Scientist: How does a small protein grip a surface where exposed hydrophobic side chains lie among charges and open loop backbone? The target is an HD domain-containing protein from Thermodesulfobacteriales, and our first template, the best design so far, is a 64-residue minibinder.

Target: MRSGEITKIKAIRVPSRERCYEILKENQVPPHIVKHCEVVTKVAVYLARELNKVGENLDLPLVEAGALLHDVTKHISLKTGENHALTAEKLLLELGYPEVARIVGQHIFLKPGPPGEPIREEEVVFYADKRVKHTRIVSLKERFRDLKIRYGKTVSSLIRIEHMESLCKLLERRLFKKLPFNPAKLEELNNA

Starting binder: MSEEIKEAMKKFMSRSEREQAEYAMKFFPSKEQKEFEKKLKKYAKKAKSKESLVNENDGDYNFF

Backbone model:
Amino acid sequence: MRSGEITKIKAIRVPSRERCYEILKENQVPPHIVKHCEVVTKVAVYLARELNKVGENLDLPLVEAGALLHDVTKHISLKTGENHALTAEKLLLELGYPEVARIVGQHIFLKPGPPGEPIREEEVVFYADKRVKHTRIVSLKERFRDLKIRYGKTVSSLIRIEHMESLCKLLERRLFKKLPFNPAKLEELNNA
Amino acid sequence: MSEEIKEAMKKFMSRSEREQAEYAMKFFPSKEQKEFEKKLKKYAKKAKSKESLVNENDGDYNFF
């Protein structure tokens, strides 16, 4: 048994920002998707910091990595028809980042925590993603209006979009319950 | 959640989608659950003449 190896080798639990950009480059993620993820990251990290000021204990590096990488396989999955949250989850598991995989794997179909429990990183990333249309921070109302117009072509798609909107509204109320500002505050980040 | 709503969800959602959606709905306030169910019923009526089966190709997920 090599006890020295155990003490010398620390698993890097969460990729650094620099490692996240390496992963994006290695997977040939198109620039417009990278830019979208960067805006989502700005929102998610801002929210996580503000939530931590009011009693949450969110892991900021984990939120950042999850937001940066959530669409890492989107361009490939659009070609194959696969769910890009699940392909991103698989990739991140393969790269050795299971906590990031858990976050990105839920950014389409979230399993929210029970009411009254601490806010989870995947909830922040999920919500932040739904506040960003392309590279602009917008209201939930505008985001879902746009999604229904562009992608509400089948009953199945409309039902998925409606469920997502209902979940996002629930999350918005939970996230902002203790915050000293309204959700519209996030749109000020467009100018920063 | 009524059996009518469960049957509609089976028609338009895959098993994994439905399981996740049902889990999340446990935490919806009563008002939000009723609003979603109302919309689901509305869209299920539209599907009578135009969409008879869920397309198992999940490309529809990828615009989120």

Colleague: All structures and binding effects here are computed predictions, not experimental measurements.

Scientist: What does p.Asp60Phe do in the binder's tail loop?

Colleague: It is expected to enhance affinity and enters the template. Aspartate made a hydrogen bond to target Ser157 and a salt bridge to Arg160. The ring lies against both and reaches Ile161, suggesting that covering this patch is worth more than the charge pair.

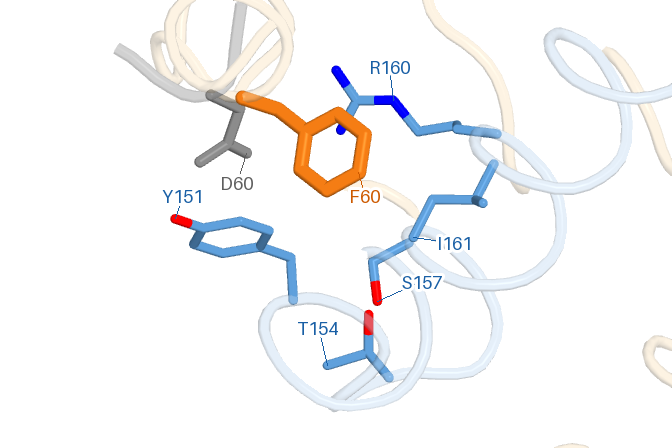
Substitution p.Asp60Phe, old side chain gray and new orange, with target Ser157, Arg160 and Ile161 in blue. Here and below, any dashes link polar atoms that lie close in one sampled model; a bond that most other predictions lack is treated as absent in the text.

Scientist: And p.Glu35Lys+p.Glu51Arg+p.Asp58Tyr?

Colleague: That trial scores far below the template. Position 35, in helix 3, loses a marginal contact with target Lys169. In the tail, position 51 gives up its hydrogen bond to target Val155's backbone, and 58 trades a salt bridge with target Arg160 for contact with Gly81. The binder also shifts, and no single substitution can be blamed.

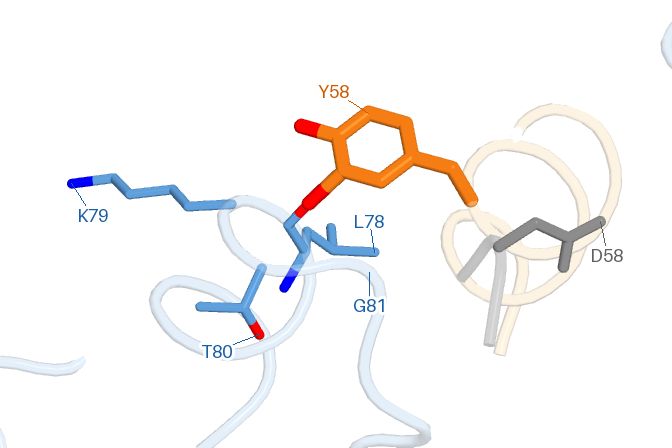
Substitution p.Asp58Tyr near target Leu78 and Gly81, with the old binder overlaid on the new pose.

Scientist: What about p.Glu17Leu+p.Phe64Arg?

Colleague: The pair is predicted to weaken binding. Leu17, in helix 2, still touches target Phe109 and Arg160 but cannot form glutamate's salt bridge. Terminal residue 64 leaves target Leu147 and Met164 for hydrogen bonds with His36 and Arg143, bringing its positive charge close to Lys74, which may repel it.

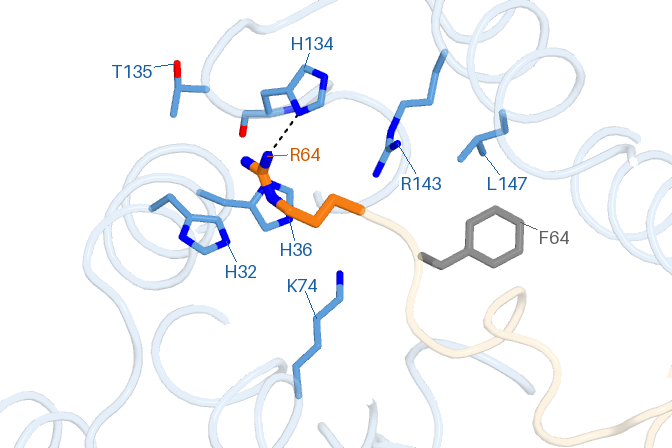
Substitution p.Phe64Arg with target His36, Lys74, Arg143 and Leu147.

Scientist: How does p.Pro29Asn+p.Ser52Asp+p.Phe63Val fare?

Colleague: It is predicted to strengthen binding greatly, and all three loop substitutions carry forward. Ser52 had no stable partner, whereas Asp52 hydrogen-bonds to the backbone of target Val155 and Ser156, as binder Glu51 lets go of Val155. Asn29 newly grazes target Arg173, and Val63 keeps phenylalanine's contact with target Tyr151. Backbone anchoring is a plausible cause, though it is not isolated.

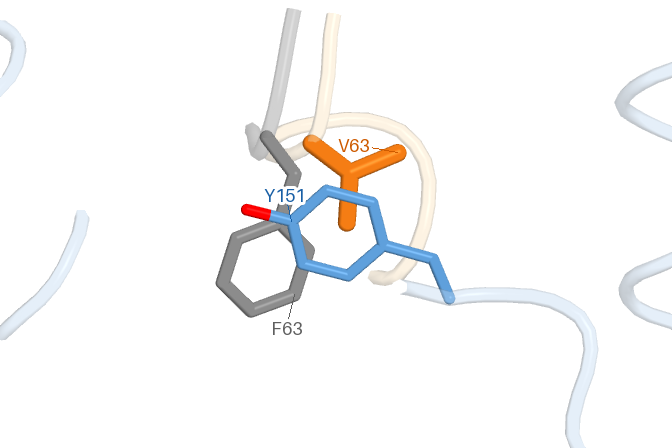
Substitution p.Phe63Val beside target Tyr151.

Scientist: What happens with p.Tyr61Phe?

Colleague: It is expected to reduce affinity sharply. Without its hydroxyl, this tail ring leaves target Asn83, keeps Phe109 and meets Ile108, Arg160 and Met164. Meanwhile binder Phe12 loses its hold on target Val155, Ser156 and Ile159. Extra local packing apparently comes at a cost elsewhere.

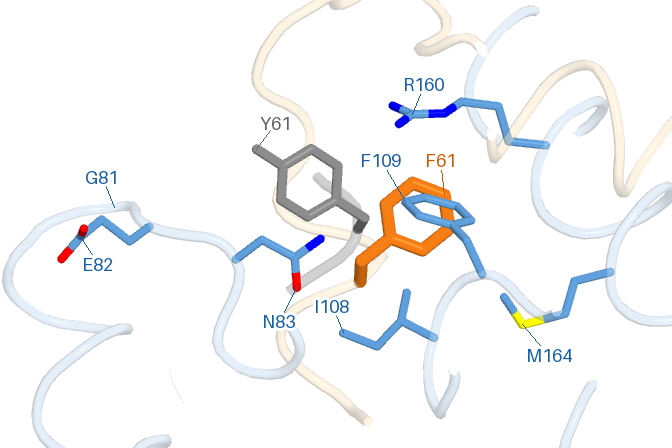
Substitution p.Tyr61Phe with target Asn83, Ile108, Phe109, Arg160 and Met164.

Scientist: And p.Tyr43Arg+p.Tyr61Pro?

Colleague: Predicted to be very harmful. Tyr43, in helix 3, covered target Leu158 and Ile159 and hydrogen-bonded to Glu162, while binder Tyr61 touched target Asn83 and Phe109. The variant cannot be placed reliably, so there are no new contacts to interpret.

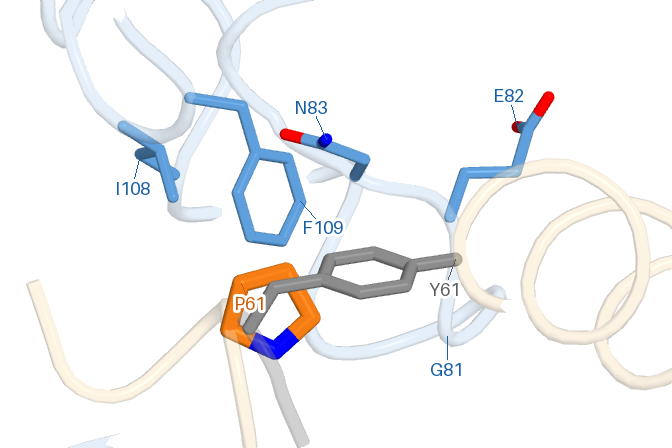
Substitution p.Tyr61Pro with target Asn83, Ile108 and Phe109.

Scientist: What of p.Ser16Lys+p.Tyr61Glu?

Colleague: This scores above the template and replaces it. Lys16, in helix 2, touches target Phe109 as serine did. Glu61 retains target Asn83 and Phe109 and adds Ile108. A polar tip may suit the Asn83 neighborhood, but either substitution could be responsible.

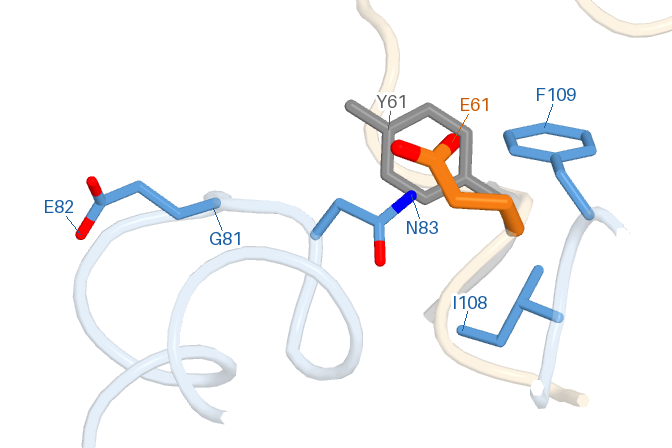
Substitution p.Tyr61Glu beside target Asn83, Ile108 and Phe109.

Scientist: How about p.Phe28Ser+p.Ala47Leu+p.Asp52Asn?

Colleague: These loop substitutions are predicted to weaken binding considerably. Phe28 rested on target Ser166 and Leu170, whereas serine only brushes Leu170 and Arg173. Leu47 engages target Val155 less than alanine did. Since Asn52 preserves the hydrogen bonds to the target backbone, lost packing seems the likelier cause.

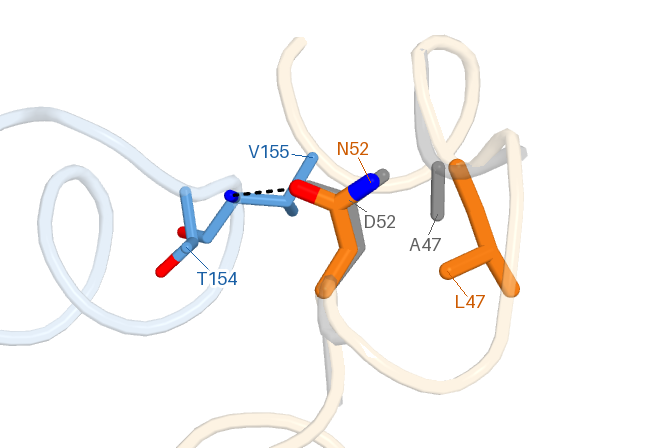
Substitutions p.Ala47Leu+p.Asp52Asn near target Thr154 and Val155.

Scientist: What does p.Gln20Val+p.Ala21Val do in helix 2?

Colleague: It scores far below the template. Gln20 hydrogen-bonded to the backbone of target Ile108 and Leu110, which valine's side chain cannot do; Val20 merely skims Leu110 and Lys111. Val21 keeps alanine's contact with target His163. Adjacent beta-branched residues may also strain the helix.

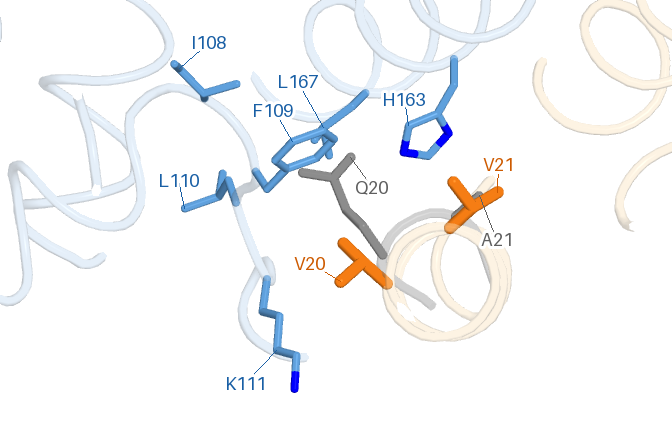
Substitutions p.Gln20Val+p.Ala21Val with target Ile108, Leu110, Lys111 and His163.

Scientist: And p.Lys39Ala+p.Leu40Ile+p.Ala47Ile?

Colleague: Predicted to be harmless but no help, so the template stays. In helix 3, Ala39 still touches target Glu162, losing the salt bridge but also a possible repulsion from Lys148; these may cancel. Ile40 keeps contact with target Ile159, while Ile47 only grazes target Val155.

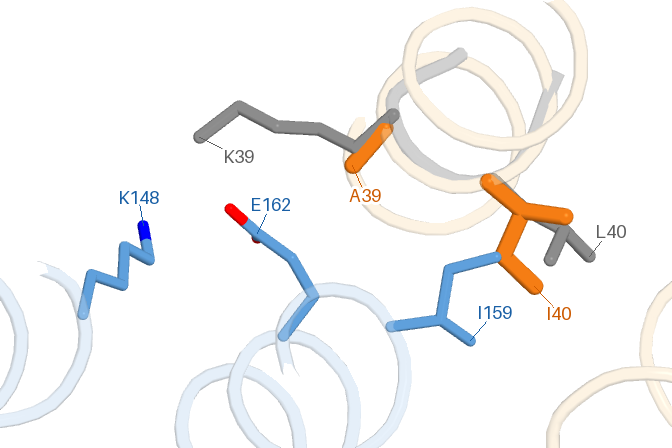
Substitutions p.Lys39Ala+p.Leu40Ile with target Lys148, Ile159 and Glu162.

Scientist: What about p.Ala8Leu+p.Gln20Val+p.Ala21Val?

Colleague: This trial is expected to reduce affinity. Position 8, in helix 1, has no lasting target contact before or after. Both valines now reach target Phe109, but glutamine's hydrogen bonds are again missing. The contacts do not clearly explain why the loss is milder than with the valines alone.

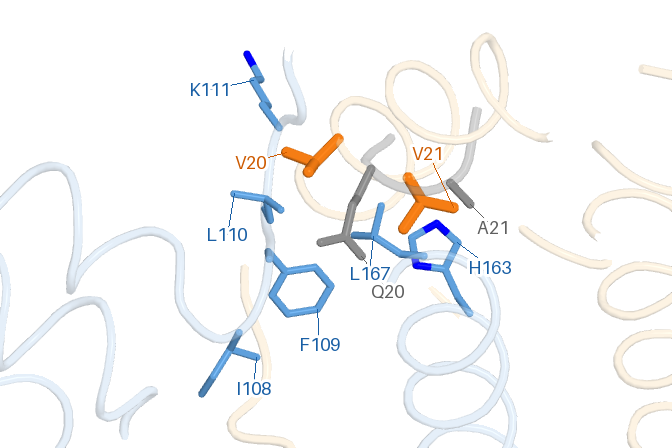
Substitutions p.Gln20Val+p.Ala21Val with target Phe109, Lys111 and His163.

Scientist: And p.Leu40Ala?

Colleague: It scores about level with the template and is not kept. Alanine scarcely reaches target Ile159, where leucine rested, so that contact seems dispensable.

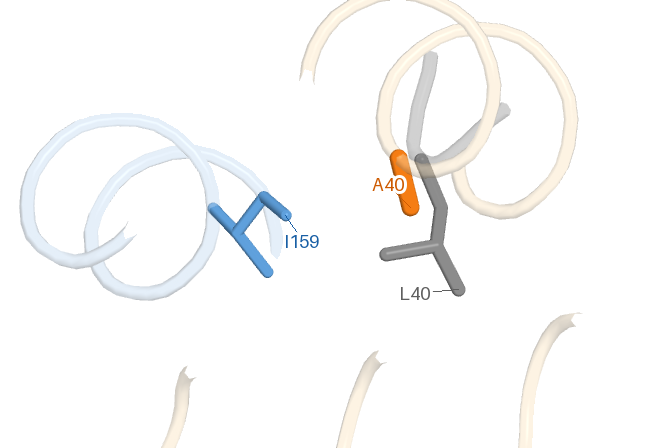
Substitution p.Leu40Ala beside target Ile159.

Scientist: How does p.Gln20Trp+p.Ala47Arg compare?

Colleague: It is predicted to weaken binding greatly. Trp20 spreads across target Phe109, Leu110, His163, Met164 and Leu167, keeping the hydrogen bond to Leu110's backbone but not Ile108's. Arg47 loses alanine's contact with target Val155. Either loss might outweigh the broader packing.

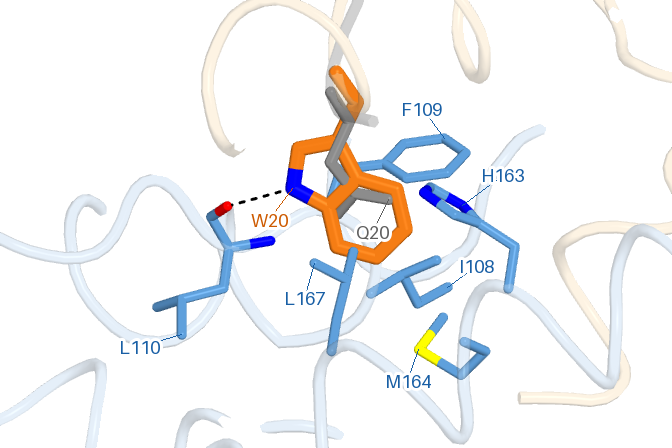
Substitution p.Gln20Trp with target Ile108, Phe109, Leu110, His163, Met164 and Leu167.

Scientist: What follows from p.Phe27Arg+p.Tyr43Arg+p.Glu61Trp?

Colleague: Affinity is expected to fall steeply. Phe27, in helix 2, lay against target Pro112, Pro114 and Pro115, whose rings suit an aromatic face, and binder Tyr43 against target Leu158, Ile159 and Glu162. Neither arginine finds a stable partner. Trp61 keeps target Ile108 and Phe109 but, like phenylalanine earlier, loses Asn83.

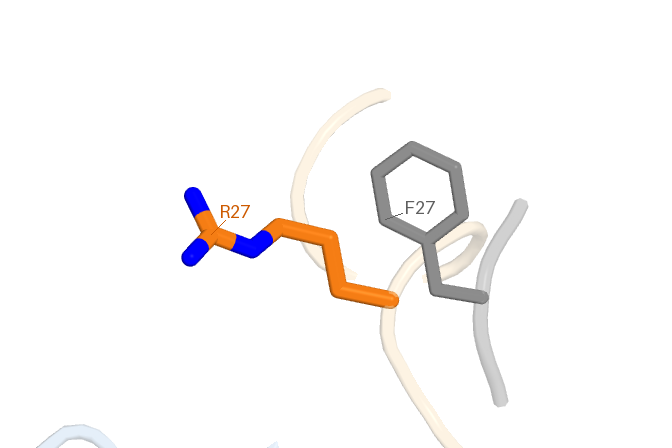
Substitution p.Phe27Arg, with the old binder overlaid on the new pose and no target residue near enough to draw.

Scientist: And p.Leu40Met+p.Phe64Glu?

Colleague: The pair is predicted to be very harmful. Met40 meets target Ile159 as leucine did. Glu64 abandons target Leu147, Ile161 and Met164 for a salt bridge with Lys74. Neither charge tried at 64 appears to replace the ring, although neither was tried alone.

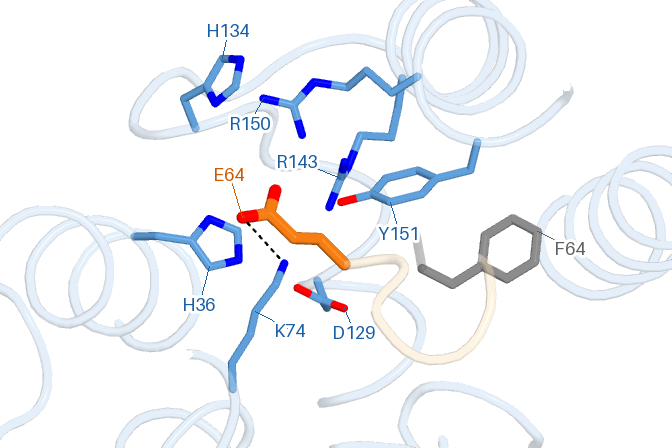
Substitution p.Phe64Glu with target His36, Lys74 and Arg143.

Scientist: Which design ranks highest overall?

Colleague: The one carrying p.Ser16Lys+p.Pro29Asn+p.Ser52Asp+p.Asp60Phe+p.Tyr61Glu+p.Phe63Val. It scores far above the start, with a confidently predicted interface.

Its sequence: MSEEIKEAMKKFMSRKEREQAEYAMKFFNSKEQKEFEKKLKKYAKKAKSKEDLVNENDGFENVF

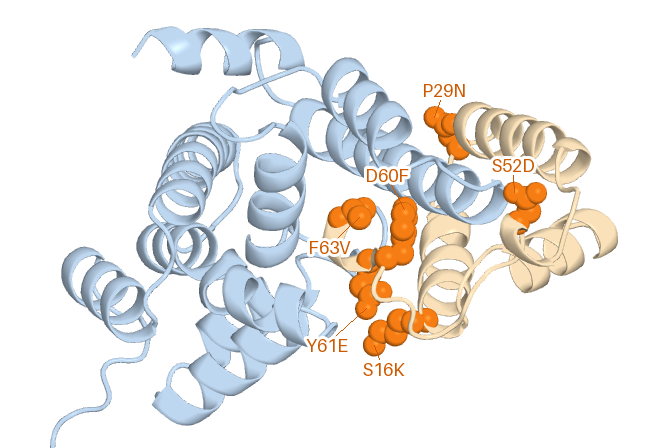
The whole final complex, target pale blue and binder pale orange, with side chains that differ from the start as orange spheres.

Scientist: So what does this target want from a binder?

Colleague: The predictions favor aromatic rings on its hydrophobic patches: binder Phe60 and Phe64 around target Ile161, Phe27 on the target's prolines, Phe28 on target Leu170, and Tyr43 on target Leu158 and Ile159. They also favor polar partners for its loops: binder Gln20 at the backbone of target Ile108 and Leu110, and Glu61 beside target Asn83. Binder Asp52 similarly anchors the backbone of target Val155. Of these choices, only Phe60 was introduced alone; the others rest mostly on combined substitutions.

Binder positions 39 and 40 look tolerant. The predictions argue against charges at 27, 43 or 64, paired valines at 20 and 21, and phenylalanine at 61.